Side-chain replacements in a minibinder against an archaeal triosephosphate isomerase

An alanine, the last in an unbroken run of five, lay within the largely helical site on triosephosphate isomerase from Archaeoglobus fulgidus that a 93-residue minibinder faced with its first and third helices. All structures were computed, and every effect described here came from a model's rating of the interface, not from measurement.

Target sequence: MRKMGVVIINFKAYKEGFGKRALELAKIAENVASRCDEYVGIAVSFLDLPVIAREVSIDVYAQHVDAVGFGSHTGRINADMIAEYGAKGSLVNHSERRLKLADIEFNVSRLRELGLTSVVCTNNVPTTAAAAALNPDFVAVEPPELIGSGIPVSKAEPEVVENSVKAAKEVNKSVRVLCGAGITTHEDYVKALELGAEGVLLASGVVKAEDQKRALEELVGLL

Starting binder: MSLEDLLRRDRNNLKNLKKVVRRKAERYAVRSGELLKELAKLGIEVSTESYPSAFFIGEKSVEESIKEYIEAIKILNERIRKLEEKIKEKKKQ

Predicted starting complex, target first:
Amino acid sequence: MRKMGVVIINFKAYKEGFGKRALELAKIAENVASRCDEYVGIAVSFLDLPVIAREVSIDVYAQHVDAVGFGSHTGRINADMIAEYGAKGSLVNHSERRLKLADIEFNVSRLRELGLTSVVCTNNVPTTAAAAALNPDFVAVEPPELIGSGIPVSKAEPEVVENSVKAAKEVNKSVRVLCGAGITTHEDYVKALELGAEGVLLASGVVKAEDQKRALEELVGLL
Amino acid sequence: MSLEDLLRRDRNNLKNLKKVVRRKAERYAVRSGELLKELAKLGIEVSTESYPSAFFIGEKSVEESIKEYIEAIKILNERIRKLEEKIKEKKKQ
Repeated sequence: MRKMGVVIINFKAYKEGFGKRALELAKIAENVASRCDEYVGIAVSFLDLPVIAREVSIDVYAQHVDAVGFGSHTGRINADMIAEYGAKGSLVNHSERRLKLADIEFNVSRLRELGLTSVVCTNNVPTTAAAAALNPDFVAVEPPELIGSGIPVSKAEPEVVENSVKAAKEVNKSVRVLCGAGITTHEDYVKALELGAEGVLLASGVVKAEDQKRALEELVGLL
Repeated sequence: MSLEDLLRRDRNNLKNLKKVVRRKAERYAVRSGELLKELAKLGIEVSTESYPSAFFIGEKSVEESIKEYIEAIKILNERIRKLEEKIKEKKKQ
């Protein structure tokens, strides 16, 4: 029996994933999701999130939330705000937006209270175990030296993936582990699943592809 | 998920994390008296009787990971305390 995998596409701040192009890519992701068994989610810029969340049926994530409530927090965007605009979850502690462990816990708890999905990003086996203890929905392991490199973590450091899954499950059997960094091909995706991840978190392999639809179709095995 | 379900899961995760920390400290012969004292305060008793014969010697990277686990344990303890209070208040209504 084949397991359904999870694919979350982080648009980051790429021009190819912003504004009109972000909406176009969101529609592509929705189309691909309708033709495969994989879960497909997208993490978009705050500026695009309200529009995209209304325009597509797939889950739309924020890329970050600040660990604050409403109040005197100029420039901050909290979990309550993204929930009101139709987000279904958020990435937390991405390597490009690190948080203290207490702030990770705050966000995990608040996202849960709001019925939203938390995806906590980590960069090694010990931090993966610590994050898992806080009971997020997902932990995504992303070694920072491989992010944006085009070298998949499932190939370059397969033991990090395997050991992260083992460490997370030893602490919290319910947590789901995603594999990040450098994932571009169907083979990379399948290898991540073989190593025990339940899916992948990726960015440039789809967002910056010359043919975004074909890149995503290839990743999930529709070609 | 109910408050009671969240509390049960947090307690279980805490128990598992404490076991992981204790095993790691013993396996790698962690020698930091400060860390061992902090672990003891959290109810984690590390056996140092095997240290001369330990298979591994404590490393800074191992000690740094234990500091992160200690922080997670403290955060979980506080979260559990808050959940217990919320459940107590709910029952008074």

Each design made one replacement in the working design, the best binder up to that point, and was compared with it.

Design 1. N13F replaced a first-helix asparagine that hydrogen-bonded to the backbone of target Ala133 and rested against Ala133 and Asn172. Predicted binding was much weaker, and no reliable binding mode emerged. Phenylalanine cannot form that hydrogen bond, and its ring may have been too large for the space.

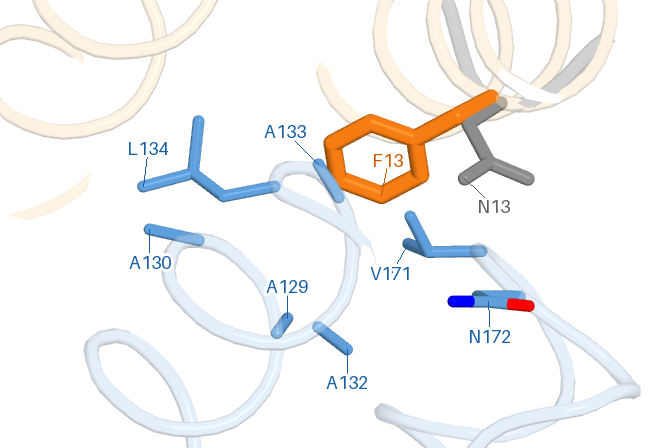
N13F overlaid on the earlier pose near target Ala133 and Asn172, with the old side chain gray, the new one orange and target residues blue. In every panel, a dashed line is a polar contact in that particular model; the description keeps to bonds found in a majority of the models.

Design 2. R23K altered the first-helix arginine that formed a salt bridge with target Glu170. The replacement was predicted to be neutral and was not kept. Lysine made the same bridge, suggesting that either long, positive side chain could serve.

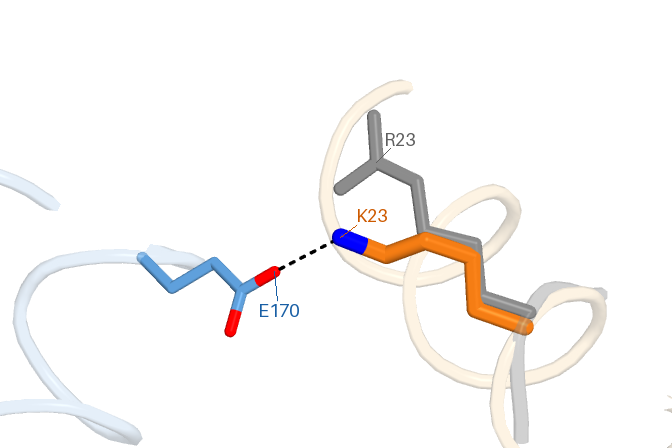
R23K beside target Glu170.

Design 3. E68L exchanged a third-helix glutamate that lay against target Thr127 and Ala130. This was predicted to strengthen binding, and it became the working design. Leucine touched the same residues, while binder Asn16 gained a hydrogen bond to the backbone of target Glu170. A hydrocarbon side chain probably suited the methyl groups of threonine and alanine better than a carboxylate, which is costly to shield from water.

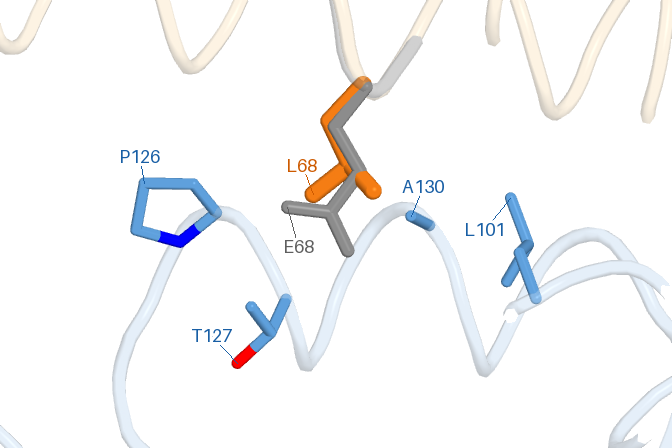
E68L with target Leu101, Pro126, Thr127 and Ala130.

Design 4. R23F put an aromatic ring in place of the arginine paired with target Glu170. The design scored far below the working design. The binder shifted, with Phe23 meeting target Tyr39 and Phe138, and binder Leu6, Asn16 and Val20 lost contacts. Since lysine had been tolerated, the missing positive charge was a likely cause.

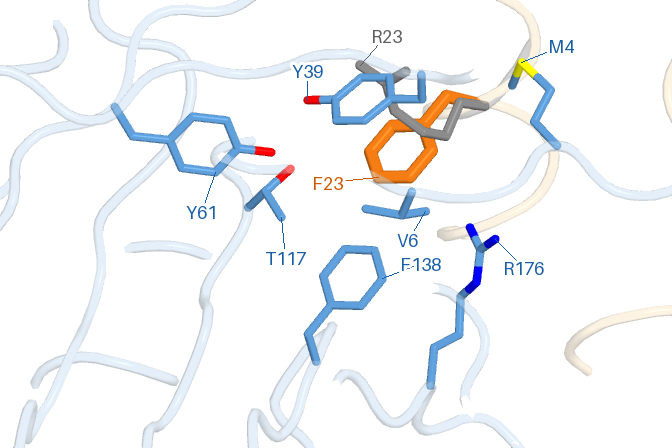
R23F near target Tyr39 and Phe138, with the old binder overlaid on the new pose.

Design 5. Y69F removed the hydroxyl from a third-helix tyrosine covering target Pro126, Ala129 and Ala130. The result was a predicted loss. The ring retained all three contacts, although binder Asn16 lost its bond to the backbone of target Glu170. The local contacts did not explain why the hydroxyl mattered.

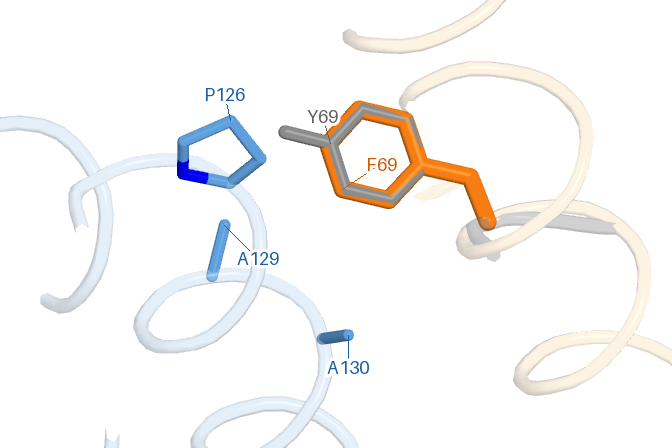
Y69F against target Pro126, Ala129 and Ala130.

Design 6. F55P changed a binder loop residue that had no consistent contact with the target. Predicted binding was stronger, and the replacement joined E68L in the working design. Proline made no consistent contact either, so the interface offered no explanation. Its ring restricts the backbone and might have steadied the loop.

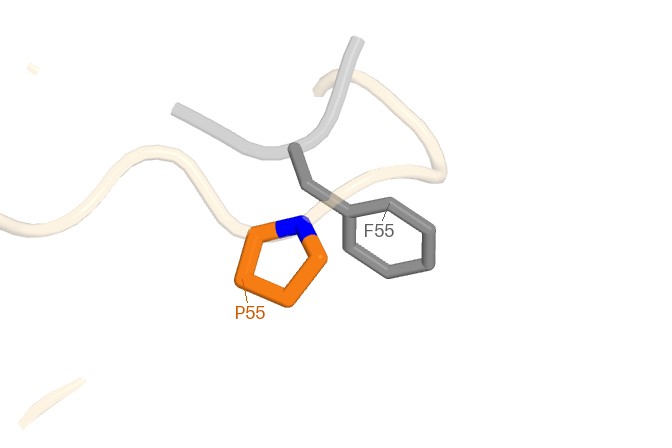
F55P, with no target residue near enough to be drawn.

Design 7. L76K substituted lysine for a third-helix leucine nestled against target Ala133 and Leu134. A large predicted loss followed, and the model could not place the binder with confidence. Those nonpolar side chains presumably offered nothing to compensate for burying a charge.

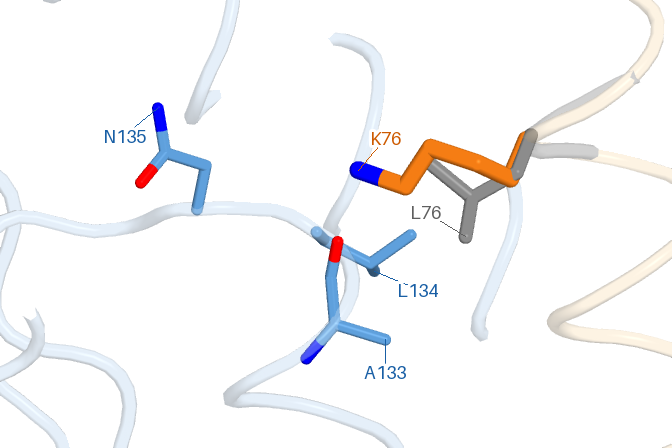
L76K overlaid on the earlier pose beside target Ala133, Leu134 and Asn135.

Design 8. Y69F, now in the binder carrying Pro55, again altered the tyrosine over target Pro126, Ala129 and Ala130. This time it was predicted to weaken binding greatly, leaving no dependable pose. Both backgrounds thus favored tyrosine, although the size of the penalty differed and its cause remained unclear.

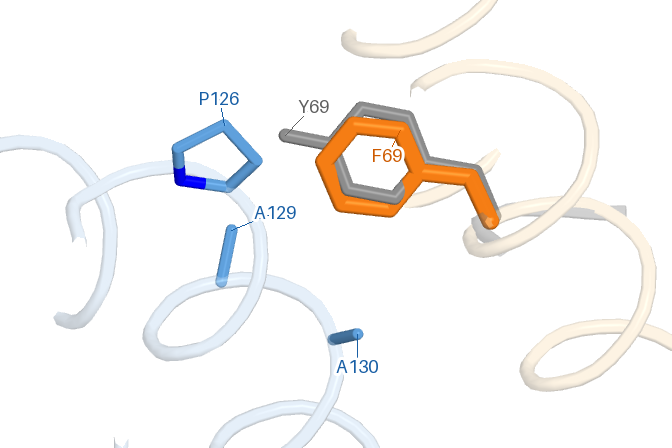
Y69F overlaid on the earlier pose at target Pro126, Ala129 and Ala130.

Design 9. L17V shortened the first-helix leucine that touched target Val171. The replacement was predicted to be strongly deleterious, and the binder's placement became uncertain. Valine may have failed to reach its partner, and its branching next to the backbone also makes it less suited to a helix.

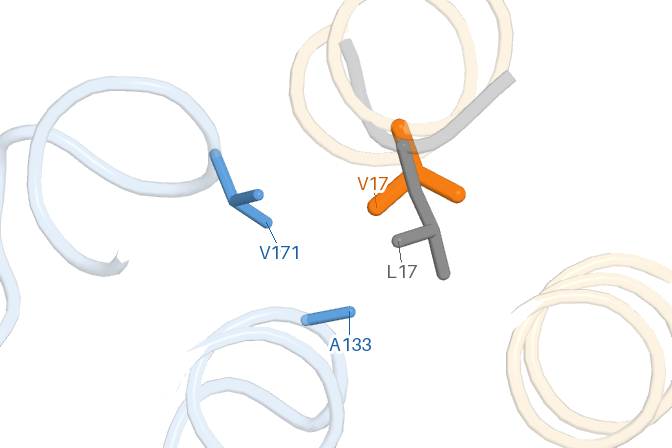
L17V with target Ala133 and Val171.

Design 10. V30L enlarged a binder loop residue with no regular partner on the target. It scored about level with the working design and was set aside. Leucine also lacked a regular partner, which probably explained the tolerance. Elsewhere, binder Arg9 gained a hydrogen bond to target Ser174, without evident benefit.

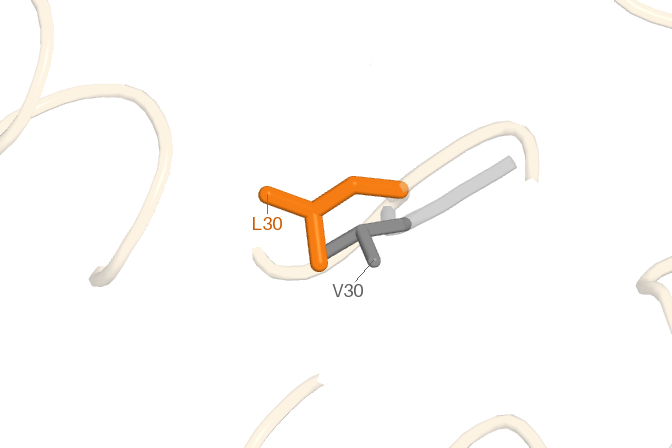
V30L, with no target residue within drawing range.

Design 11. N16W replaced the first-helix asparagine that touched target Val171 and hydrogen-bonded to the backbones of Glu170 and Val171. Predicted binding fell sharply, and no trustworthy pose was found. A bulky indole probably could not reproduce the bonds that a compact amide made so close to the target's main chain.

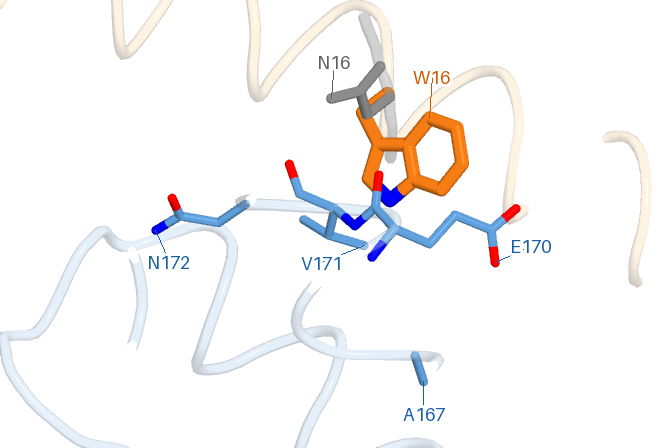
N16W overlaid on the earlier pose near target Glu170, Val171 and Asn172.

Design 12. L6Q made a polar residue of the first-helix leucine lying against target Arg112. Predicted binding was essentially unchanged, and leucine stayed. Glutamine kept the contact, and a salt bridge appeared between binder Lys86 and target Glu113. Arginine has both a hydrocarbon stem and a charged tip, which may explain why either neighbor was acceptable.

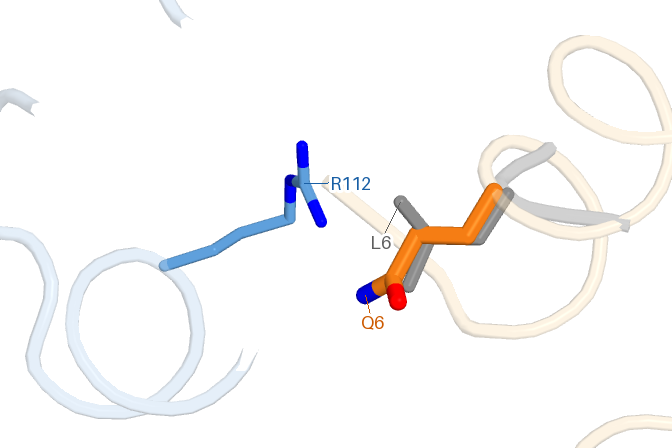
L6Q next to target Arg112.

Design 13. I75R exchanged a third-helix isoleucine that contacted target Leu101, Ala102 and Glu105. The design scored far lower and gave no credible arrangement of the complex. Although Glu105 offered an opposite charge, arginine probably fitted poorly against the leucine and alanine, and binder Arg79 already paired with that glutamate.

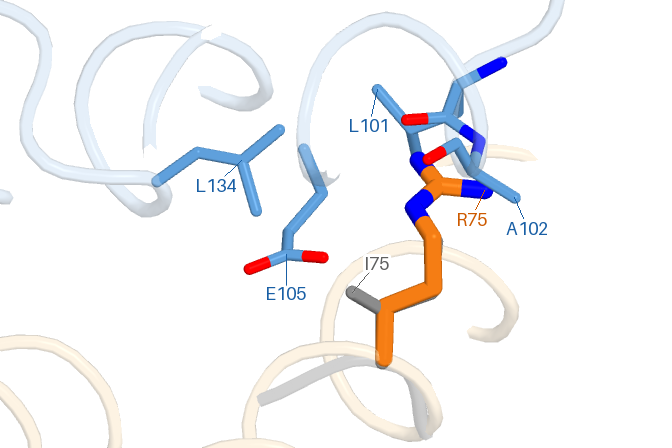
I75R overlaid on the earlier pose at target Leu101, Ala102 and Glu105.

Design 14. A72V added bulk to a third-helix alanine that only grazed target Leu101 and Ala130. There was no clear predicted gain or loss, and alanine was retained. Valine pressed against both residues, binder Tyr69 gained a hydrogen bond to the backbone of target Pro126, and binder Lys86 paired with target Glu113. However, binder Ser65 and Ile75 lost contact with target Pro126 and Ala102, respectively, so the changes may have canceled.

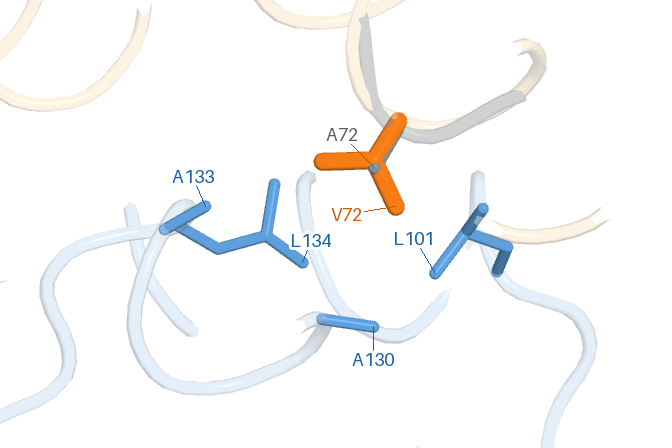
A72V among target Leu101, Ala130, Ala133 and Leu134.

Design 15. L68N placed a short amide where binder Leu68 had covered target Thr127 and Ala130. It was predicted to weaken binding substantially. Asparagine merely brushed those residues and target Leu101. Together with the earlier glutamate, this suggested that the position needed reach and did best when that reach was nonpolar.

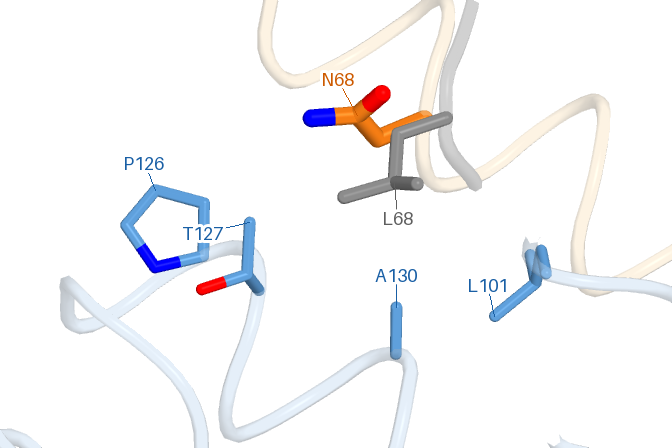
L68N with target Leu101, Thr127 and Ala130.

Design 16. Y69D swapped the binder's tyrosine over target Pro126, Ala129 and Ala130 for aspartate. The predicted loss was large, with no convincing pose. Removing the ring and bringing a charge to a nonpolar surface probably both hurt, though the phenylalanine designs had shown that a ring alone did not match tyrosine.

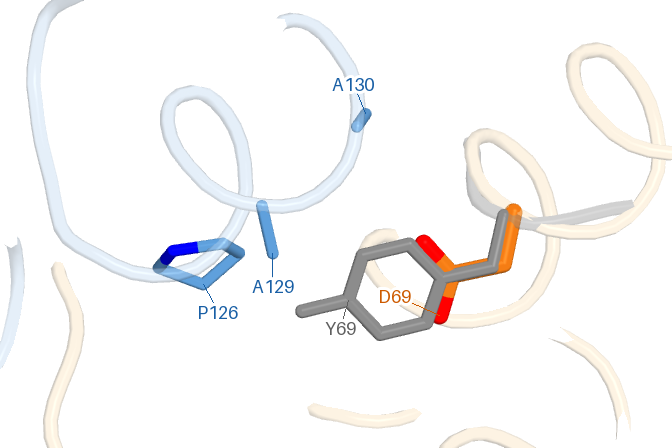
Y69D overlaid on the earlier pose by target Pro126, Ala129 and Ala130.

Design 17. A72F introduced a ring at the binder alanine that lightly touched target Leu101 and Ala130. Predicted binding was far weaker, and the model settled on no reliable complex. The gap apparently had room for valine but not phenylalanine.

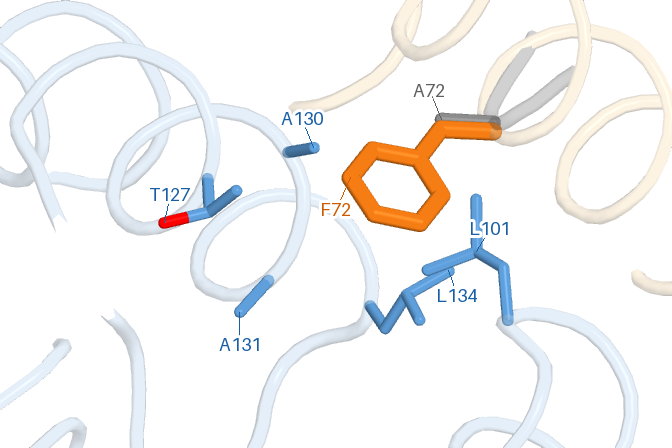
A72F overlaid on the earlier pose among target Leu101, Thr127, Ala130 and Leu134.

Design 18. E71W replaced a third-helix glutamate that leaned on target Leu101. This was predicted to be highly deleterious. Tryptophan made only glancing contact with Leu101, so its larger surface added no packing, although that hardly accounted for the size of the loss.

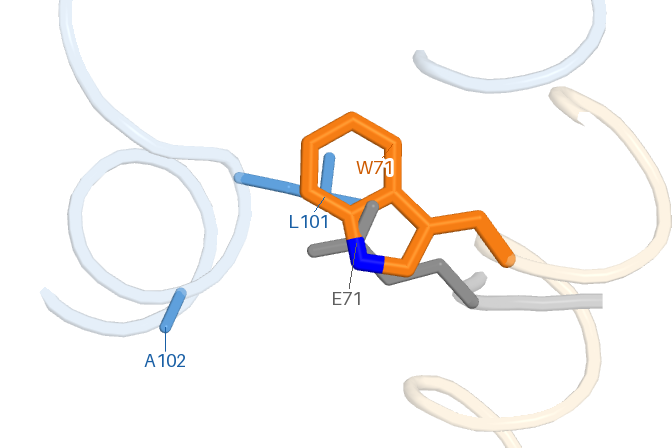
E71W near target Leu101 and Ala102.

The best design overall carried E68L+F55P. It scored far above the starting binder, and its interface was predicted with confidence.

Final binder: MSLEDLLRRDRNNLKNLKKVVRRKAERYAVRSGELLKELAKLGIEVSTESYPSAPFIGEKSVEESIKLYIEAIKILNERIRKLEEKIKEKKKQ

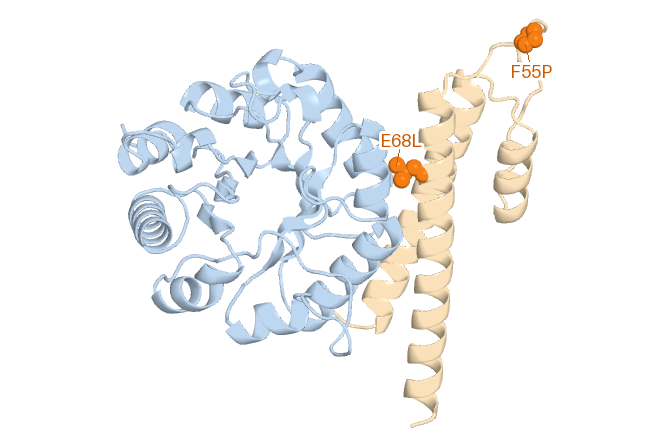
The whole final complex, with the target pale blue, the binder pale orange and the side chains changed by E68L+F55P as orange spheres.

Taken together, the predictions favored close-fitting, largely nonpolar side chains over the target's alanine-rich helix and its neighbors. On the binder's third helix, these were Leu68 against target Thr127 and Ala130, Tyr69 with its hydroxyl over Pro126, Ala129 and Ala130, Ile75 against Leu101 and Ala102, and Leu76 against Ala133 and Leu134. Position 72 needed to stay small, as alanine or valine. On the first helix, Leu17 was preferred to valine against target Val171.

Around this core, the predictions favored keeping binder Asn13 and Asn16, which bonded to the target backbone at Ala133, Glu170 and Val171, and arginine or lysine at position 23 opposite target Glu170. Binder Arg79 linked target Glu105, Ser109 and Leu134 but was never varied. Positions 6 and 30 tolerated the replacements tried, and proline was favored at loop position 55. The changes to avoid were charges on the nonpolar patch, shorter side chains at 17, 68 or 69, and large aromatic rings at 13, 16, 23, 71 or 72.